Designing a minibinder against a putative RNA-directed DNA polymerase

We start with a helical binder of 85 residues that lays two helices against its target, a putative RNA-directed DNA polymerase from the 50 kb inversion clade, or possibly one domain of it.

Target: MSKFDIEKFDGKISFSIWRVQMRVVLIQSRLKKVLDGKSKKPTSMTDDQWDELDEKTLSSIQLCLSNEVLLEVANKETVAALWLKLETLYMT

Starting design: EDEDEELLIQFLEIMFELAMEEAEDDDDEELVVEVFLEILNNWDDLKDYVRKYKEKGPDNEEGLREFAEEYIESKLEEKKKKRRR

This is the structural model for those sequences.
């Protein structure tokens, strides 16, 4: 099984390509729902379980950001908020 | 070079948008993921297609989308055939 390494997004490479790569990885890990926010939480999952999943997913995405980009979104506490901010800042 | 890269990016964005718009369930989304992993790991194939577009395709937004759609639909169909039995 091949491993796909995501280049860190540094604000200089194409956000569009990085966005596709990140979404591909999250779909593979069955984490795409976290991008869409808590409205997509399965009824079988508790709020505490969702918060833990969101926290872990948030950390994973942050590791794929350069320090400069991370500073722009460091105050976002959920994946959905961070993702929306990235799209707002860099999606054209 | 830079112009080819811009077209490559545009193709990738259009193809992903179209594929995700057509995806109806988790199985469709998994198919899209598999196809795009192959595209990302085999850039030369997409680059060749973009060059053909530059040579033969209409120089307009609609033509670009039609060429991108043809590429991604072909890749999705190939993958679907491998899964059907």
């Amino acid at each position: 099984m091949s491993k796909f390494d995501i280049e860190k997004f540094d604000g200089k490479i194409s956000f569009s390509i990085w966005r596709v790569q990140m979404r591909v990885v999250l779909i593979q890990s069955r984490l795409k729902k976290v991008l869409d926010g808590k409205s997509k939480k399965p009824t079988s999952m508790t709020d505490d379980q969702w918060d833990e999943l969101d926290e872990k997913t948030l950390s994973s995405i942050q590791l794929c950001l350069s320090n400069e980009v991370l500073l722009e979104v460091a105050n976002k506490e959920t994946v959905a908020a961070l993702w929306l901010k990235l799209e707002t800042l860099y999606m054209t | 070079e830079d112009e080819d890269e811009e077209l490559l990016i545009q193709f990738l964005e259009i193809m992903f948008e179209l594929a995700m718009e057509e995806a109806e369930d988790d199985d469709d989304e998994e198919l899209v993921v598999e196809v795009f992993l192959e595209i990302l790991n085999n850039w030369d194939d997409l680059k060749d297609y973009v060059r053909k577009y530059k040579e033969k395709g209409p120089d307009n937004e609609e033509g670009l989308r039609e060429f991108a759609e043809e590429y991604i639909e072909s890749k999705l169909e190939e993958k679907k055939k491998k899964r059907r039995r």

On the binder's first helix, Ile9 and Leu12 rest on target Ile17, Glu13 hydrogen bonds to target Ser16, Phe16 lies against target Val20 and Arg23, and Met20 reaches target Ile27 and Lys32. On its second helix, Glu29 pairs with that lysine, Val33 meets target Ile27 and Gln28, and Leu37 and Leu40 share target Phe4. Every structure and outcome here is computed, and none has been checked by experiment.

1. We begin with F16V, and the design ranks worse. Without the binder's ring against target Val20 and Arg23, the calculation cannot place it confidently. Valine is probably too short to cover that surface.

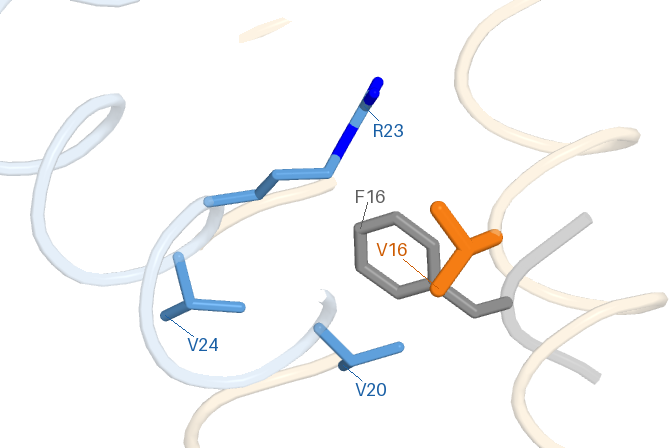
F16V beside target Val20, Arg23 and Val24, with the old side chain gray, the new one orange and target residues blue, as in all the close-ups. These views use one predicted model apiece and draw its polar contacts as dashes; the text counts only contacts that most of the models share.

2. With L40V, the modelled interface deteriorates. Binder Leu40 reaches target Phe4 and Gln21, whereas the valine design has no dependable pose, which suggests that this position needs reach as well as hydrophobicity.

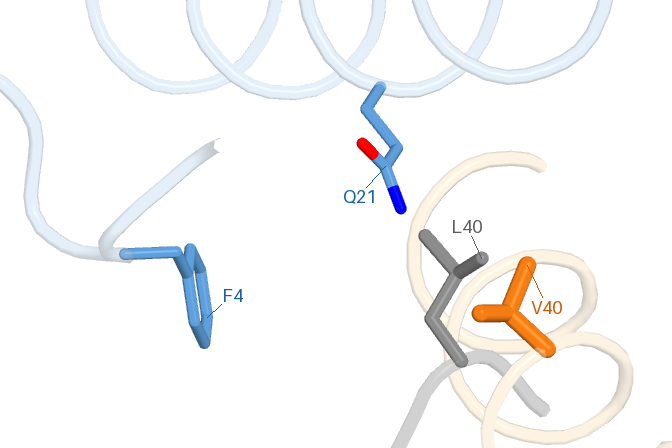
L40V with target Phe4 and Gln21.

3. The pair E13A and V33I is disfavored by the calculation, and the pose becomes uncertain. Alanine cannot keep the hydrogen bond to target Ser16, and isoleucine adds bulk near target Ile27 and Gln28. Either could be responsible.

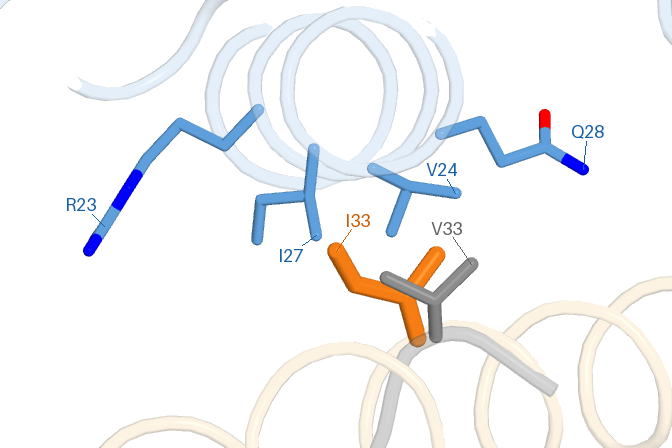
V33I, laid onto the earlier design's pose, with target Arg23, Val24, Ile27 and Gln28.

4. N41Y is predicted to be tolerated, with essentially no change in rank. Binder Asn41 only grazes target Ser2 and Phe4, and tyrosine finds no lasting partner. We keep the starting design.

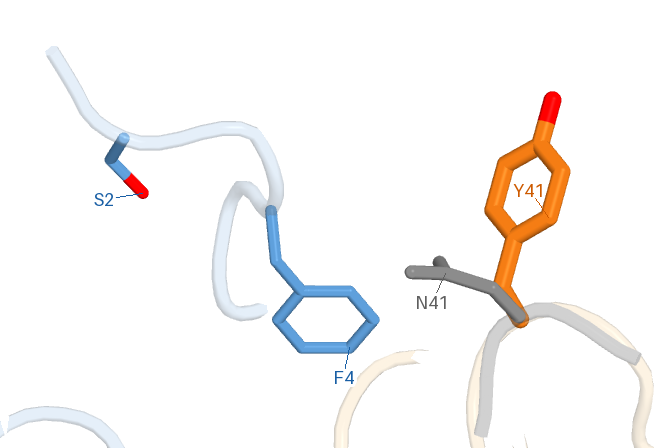
N41Y near target Ser2 and Phe4.

5. Next is E30D, and the modelled interface improves. Binder Glu30 has no stable contact, but aspartate forms a salt bridge with Arg30, in a target loop. The shorter side chain apparently positions the same charge better. This becomes the best design so far.

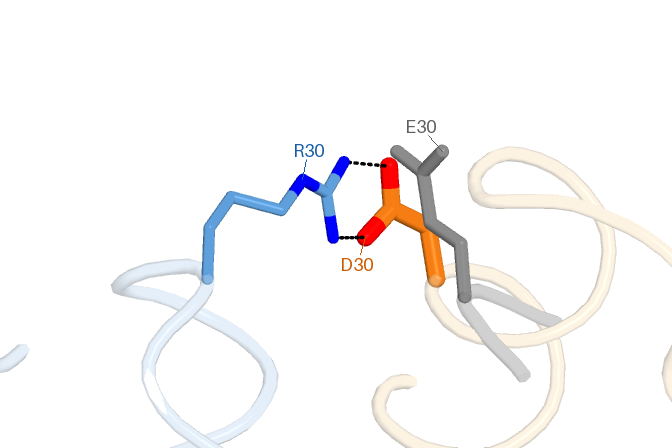
E30D with target Arg30.

6. E13K ranks far lower, and no reliable pose remains. The substitution removes the binder glutamate that bonds to target Ser16 and reverses its charge. Repulsion from nearby target Arg19 is a plausible contributor.

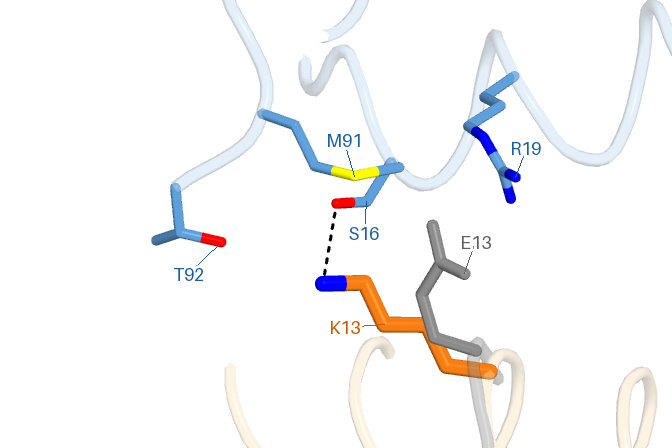
E13K with target Ser16, Arg19, Met91 and Thr92.

7. Together, L12K and L37Q are predicted to be damaging. Binder Leu12 covers target Ile17 and Val20, while binder Leu37 covers target Phe4 and Val24. With both made polar, the placement is doubtful, though we cannot apportion the blame.

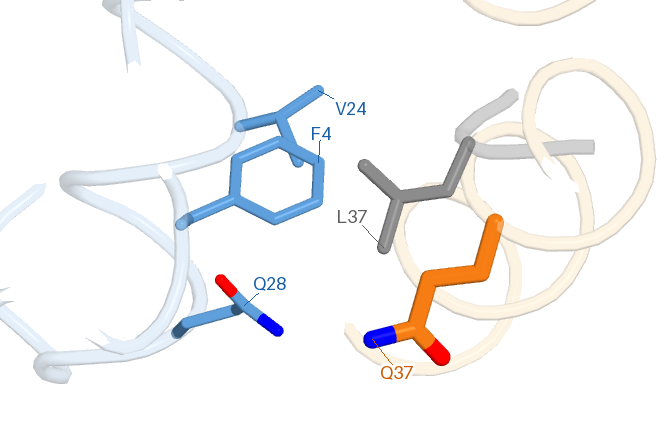
L37Q with target Phe4, Val24 and Gln28.

8. The design with D26E and L37F ranks higher. Binder Glu26 preserves the aspartate's salt bridge to target Arg30. Binder Phe37 keeps the leucine's partners and adds target Lys3 and Gln28, while binder Phe16 picks up target Val24. The broader packing may explain the gain, but the substitutions arrive together, and both go forward.

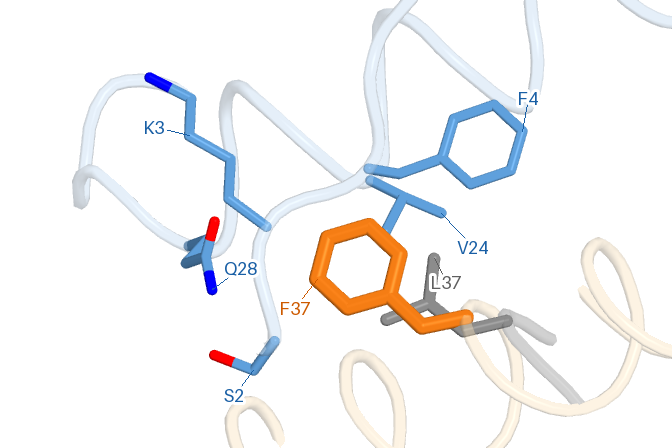
L37F with target Ser2, Lys3, Phe4, Val24 and Gln28.

9. For F16R with E29Q, the modelled interface deteriorates sharply, leaving no trustworthy pose. Binder Glu29 is by now only brushing the target, whereas binder Phe16 spans target Val20, Arg23, Val24 and Ile27. Putting a positive charge on that largely hydrophobic patch, beside an arginine, is the likelier cause.

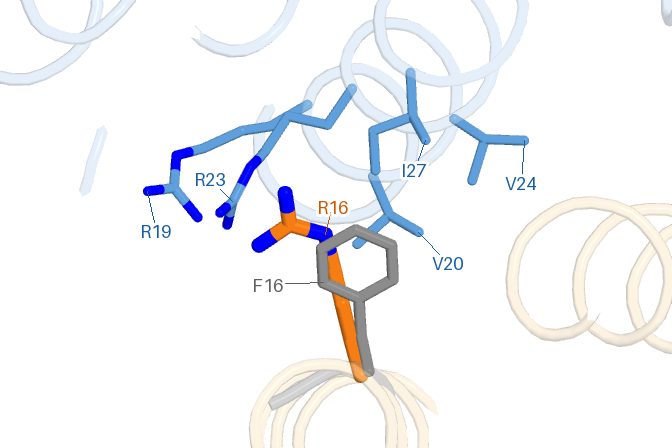
F16R, laid onto the earlier design's pose, with target Arg19, Val20, Arg23, Val24 and Ile27.

10. L31V with F37K is favored by the calculation. Neither residue at binder position 31 holds a target contact. Binder Lys37 gives up target Lys3, but its carbon chain still lies along target Phe4 and Val24, and it hydrogen bonds to target Gln28. Elsewhere, binder Glu17 gains a salt bridge to target Arg23, and binder Phe16 loses target Val24. We cannot isolate the source of the gain, and we keep both substitutions.

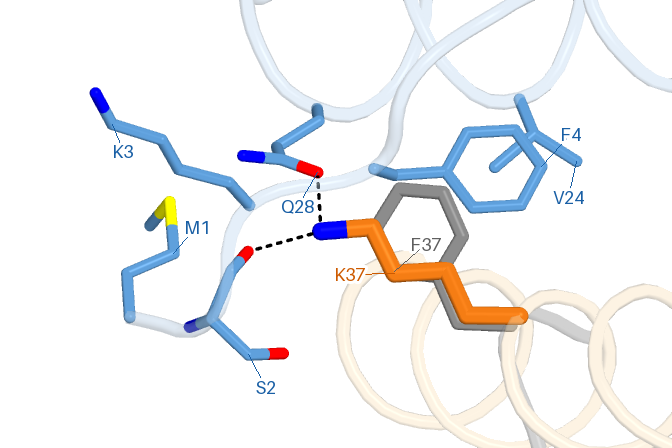
F37K with target Met1, Ser2, Lys3, Phe4, Val24 and Gln28.

11. Two tryptophans, I9W and E17W, make the design rank much worse. Binder position 9 moves from target Ile17 to Ser16, and binder position 17 loses its bridge to target Arg23 with nothing in return. Binder Glu13 also leaves target Ser16 for Arg19. The bulky rings seem to unsettle the first helix's contacts, though their effects are inseparable.

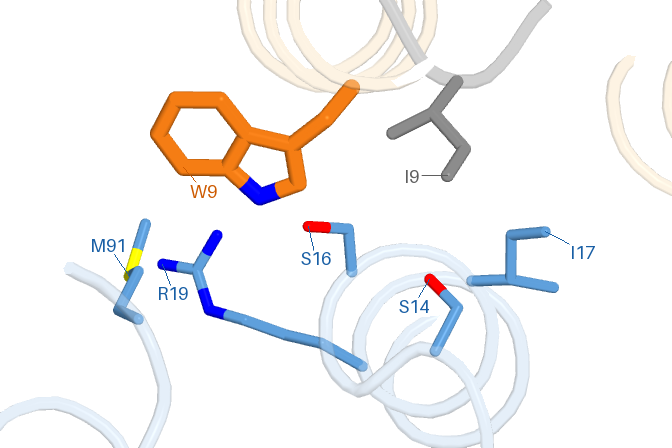
I9W with target Ser14, Ser16, Ile17, Arg19 and Met91.

12. F16Y adds just a hydroxyl, and it ranks lower. The ring keeps target Arg23 and Ile27 but loses Val20, and binder Leu12 comes off target Ile17. Binder Glu13 trades target Ser16 for salt bridges with Arg19 and Arg23, yet these do not compensate. The patch appears to prefer a wholly nonpolar ring.

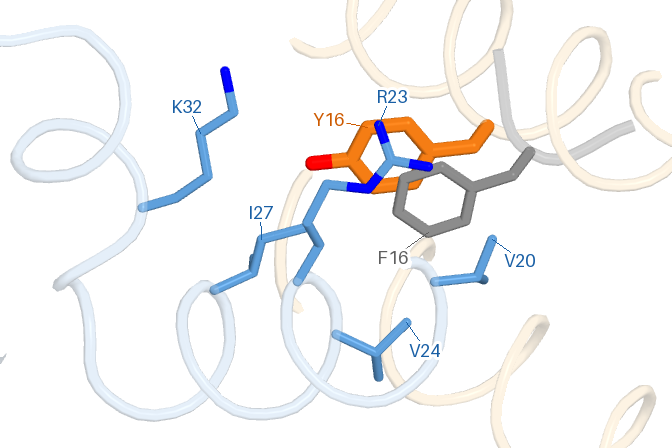
F16Y with target Val20, Arg23, Val24, Ile27 and Lys32.

13. The calculation disfavors E17D. Both acids form the salt bridge with target Arg23, so the contacts do not explain the difference. Aspartate's weaker preference for helices is one possibility, although it is accommodated at binder position 30.

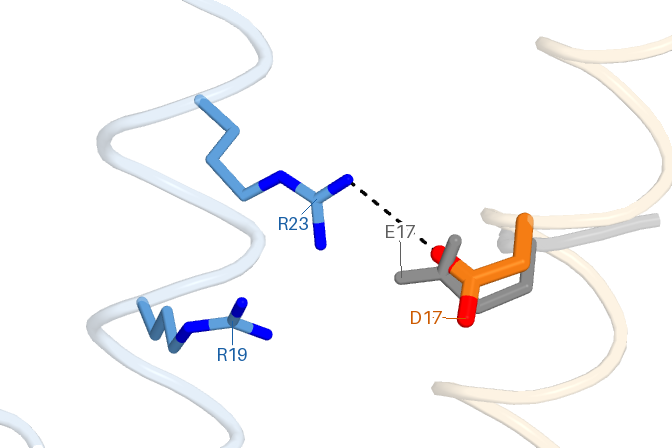
E17D with target Arg19 and Arg23.

14. L40F is predicted to be advantageous. The ring retains target Phe4 and Gln21 and extends to Val20. Binder Phe16 and Phe36 gain target Val24 as binder Lys37 releases it, and binder Ile9 takes over target Ser16 from Glu13, so that hydrogen bond looks dispensable here. Taken with the valine result, this suggests that position 40 rewards a larger hydrophobic side chain. We carry Phe40 forward.

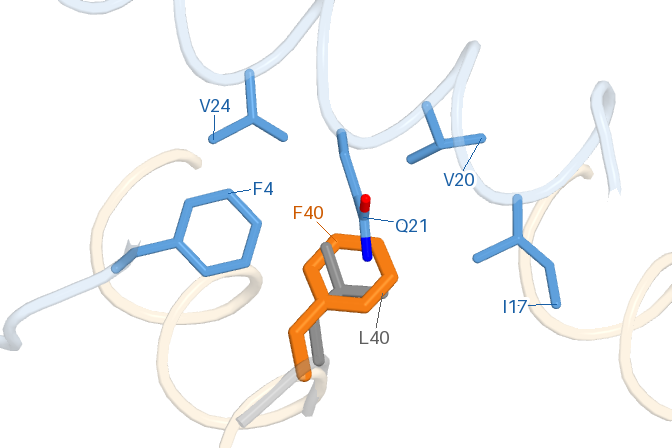
L40F with target Phe4, Ile17, Val20, Gln21 and Val24.

15. Combining E26M and D30Q gives a design that ranks worse. Both new side chains touch target Arg30, and the glutamine hydrogen bonds to the backbone of target Ile27, but the salt bridges are gone and binder Glu29 loses Ile27. The arginine seems to want a negative partner, though we cannot say which acid matters more.

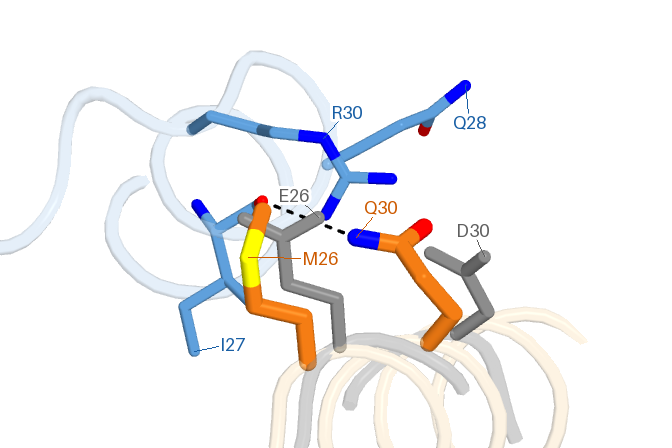
D30Q and E26M with target Ile27, Gln28 and Arg30.

16. V33P with E34Y is predicted to be severely damaging, and the binder adopts a different pose. Binder Val33 sits on target Val24, Ile27 and Gln28, whereas the proline ends up by target Phe4. The tyrosine loses the glutamate's contact with target Met1. Proline lacks the backbone hydrogen a helix needs, making it the natural suspect, but it is not tested alone.

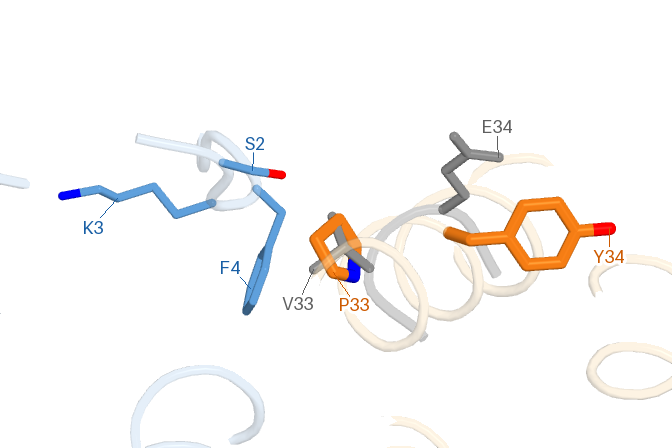
V33P and E34Y, with the old binder laid onto the new pose, near target Ser2, Lys3 and Phe4.

17. With K37F, the modelled interface improves. The lysine's hydrogen bond to target Gln28 gives way to a ring touching target Ser2, Lys3, Phe4, Val24, Val25 and Gln28, and binder Phe40 gains target Val24. Binder Glu17 loses its salt bridge, and binder Met20 leaves target Lys32. This reverses a substitution from design 10, but Val31 and Phe40 are now both present, so the preference may depend on the surroundings. Phe37 stays.

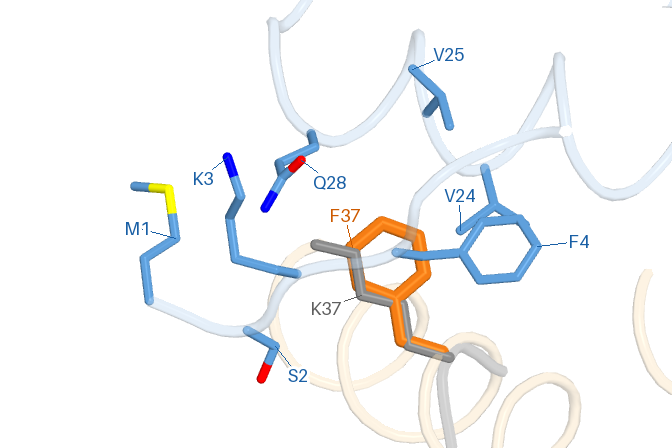
K37F with target Met1, Ser2, Lys3, Phe4, Val24, Val25 and Gln28.

That last design is the best overall. It carries D26E, E30D, L31V, L37F and L40F, ranks far above the start, and has a confidently predicted interface.

Final design: EDEDEELLIQFLEIMFELAMEEAEDEDDEDVVVEVFFEIFNNWDDLKDYVRKYKEKGPDNEEGLREFAEEYIESKLEEKKKKRRR

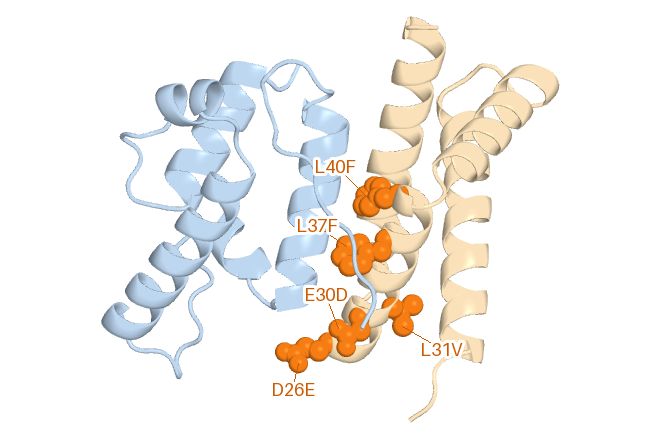
The whole final complex, with the target pale blue, the binder pale orange and side chains that differ from the start as orange spheres.

So what does this target want? The predictions favor hydrophobic coverage of its helical face at Ile17, Val20, Val24 and Ile27, and of the neighboring loop at Phe4. Binder phenylalanines at 16, 37 and 40 form the center, all meeting target Val24, although position 37 can also accommodate lysine. Around them, binder Ile9, Leu12 and Trp43 cover target Ile17, Met20 and Val33 cover target Ile27, and Phe36 adds to the packing on target Val24. At the edge, the calculation favors acids facing target Arg30, with glutamate at binder position 26 and aspartate at 30.

The predictions argue against shrinking binder positions 16 or 40, adding polarity at 16, placing lysine at 13, or shortening Glu17. On the weaker evidence of paired substitutions, they also discourage neutralizing both acids by target Arg30, making positions 12 and 37 polar together, putting tryptophans at 9 and 17, and introducing proline into the second helix.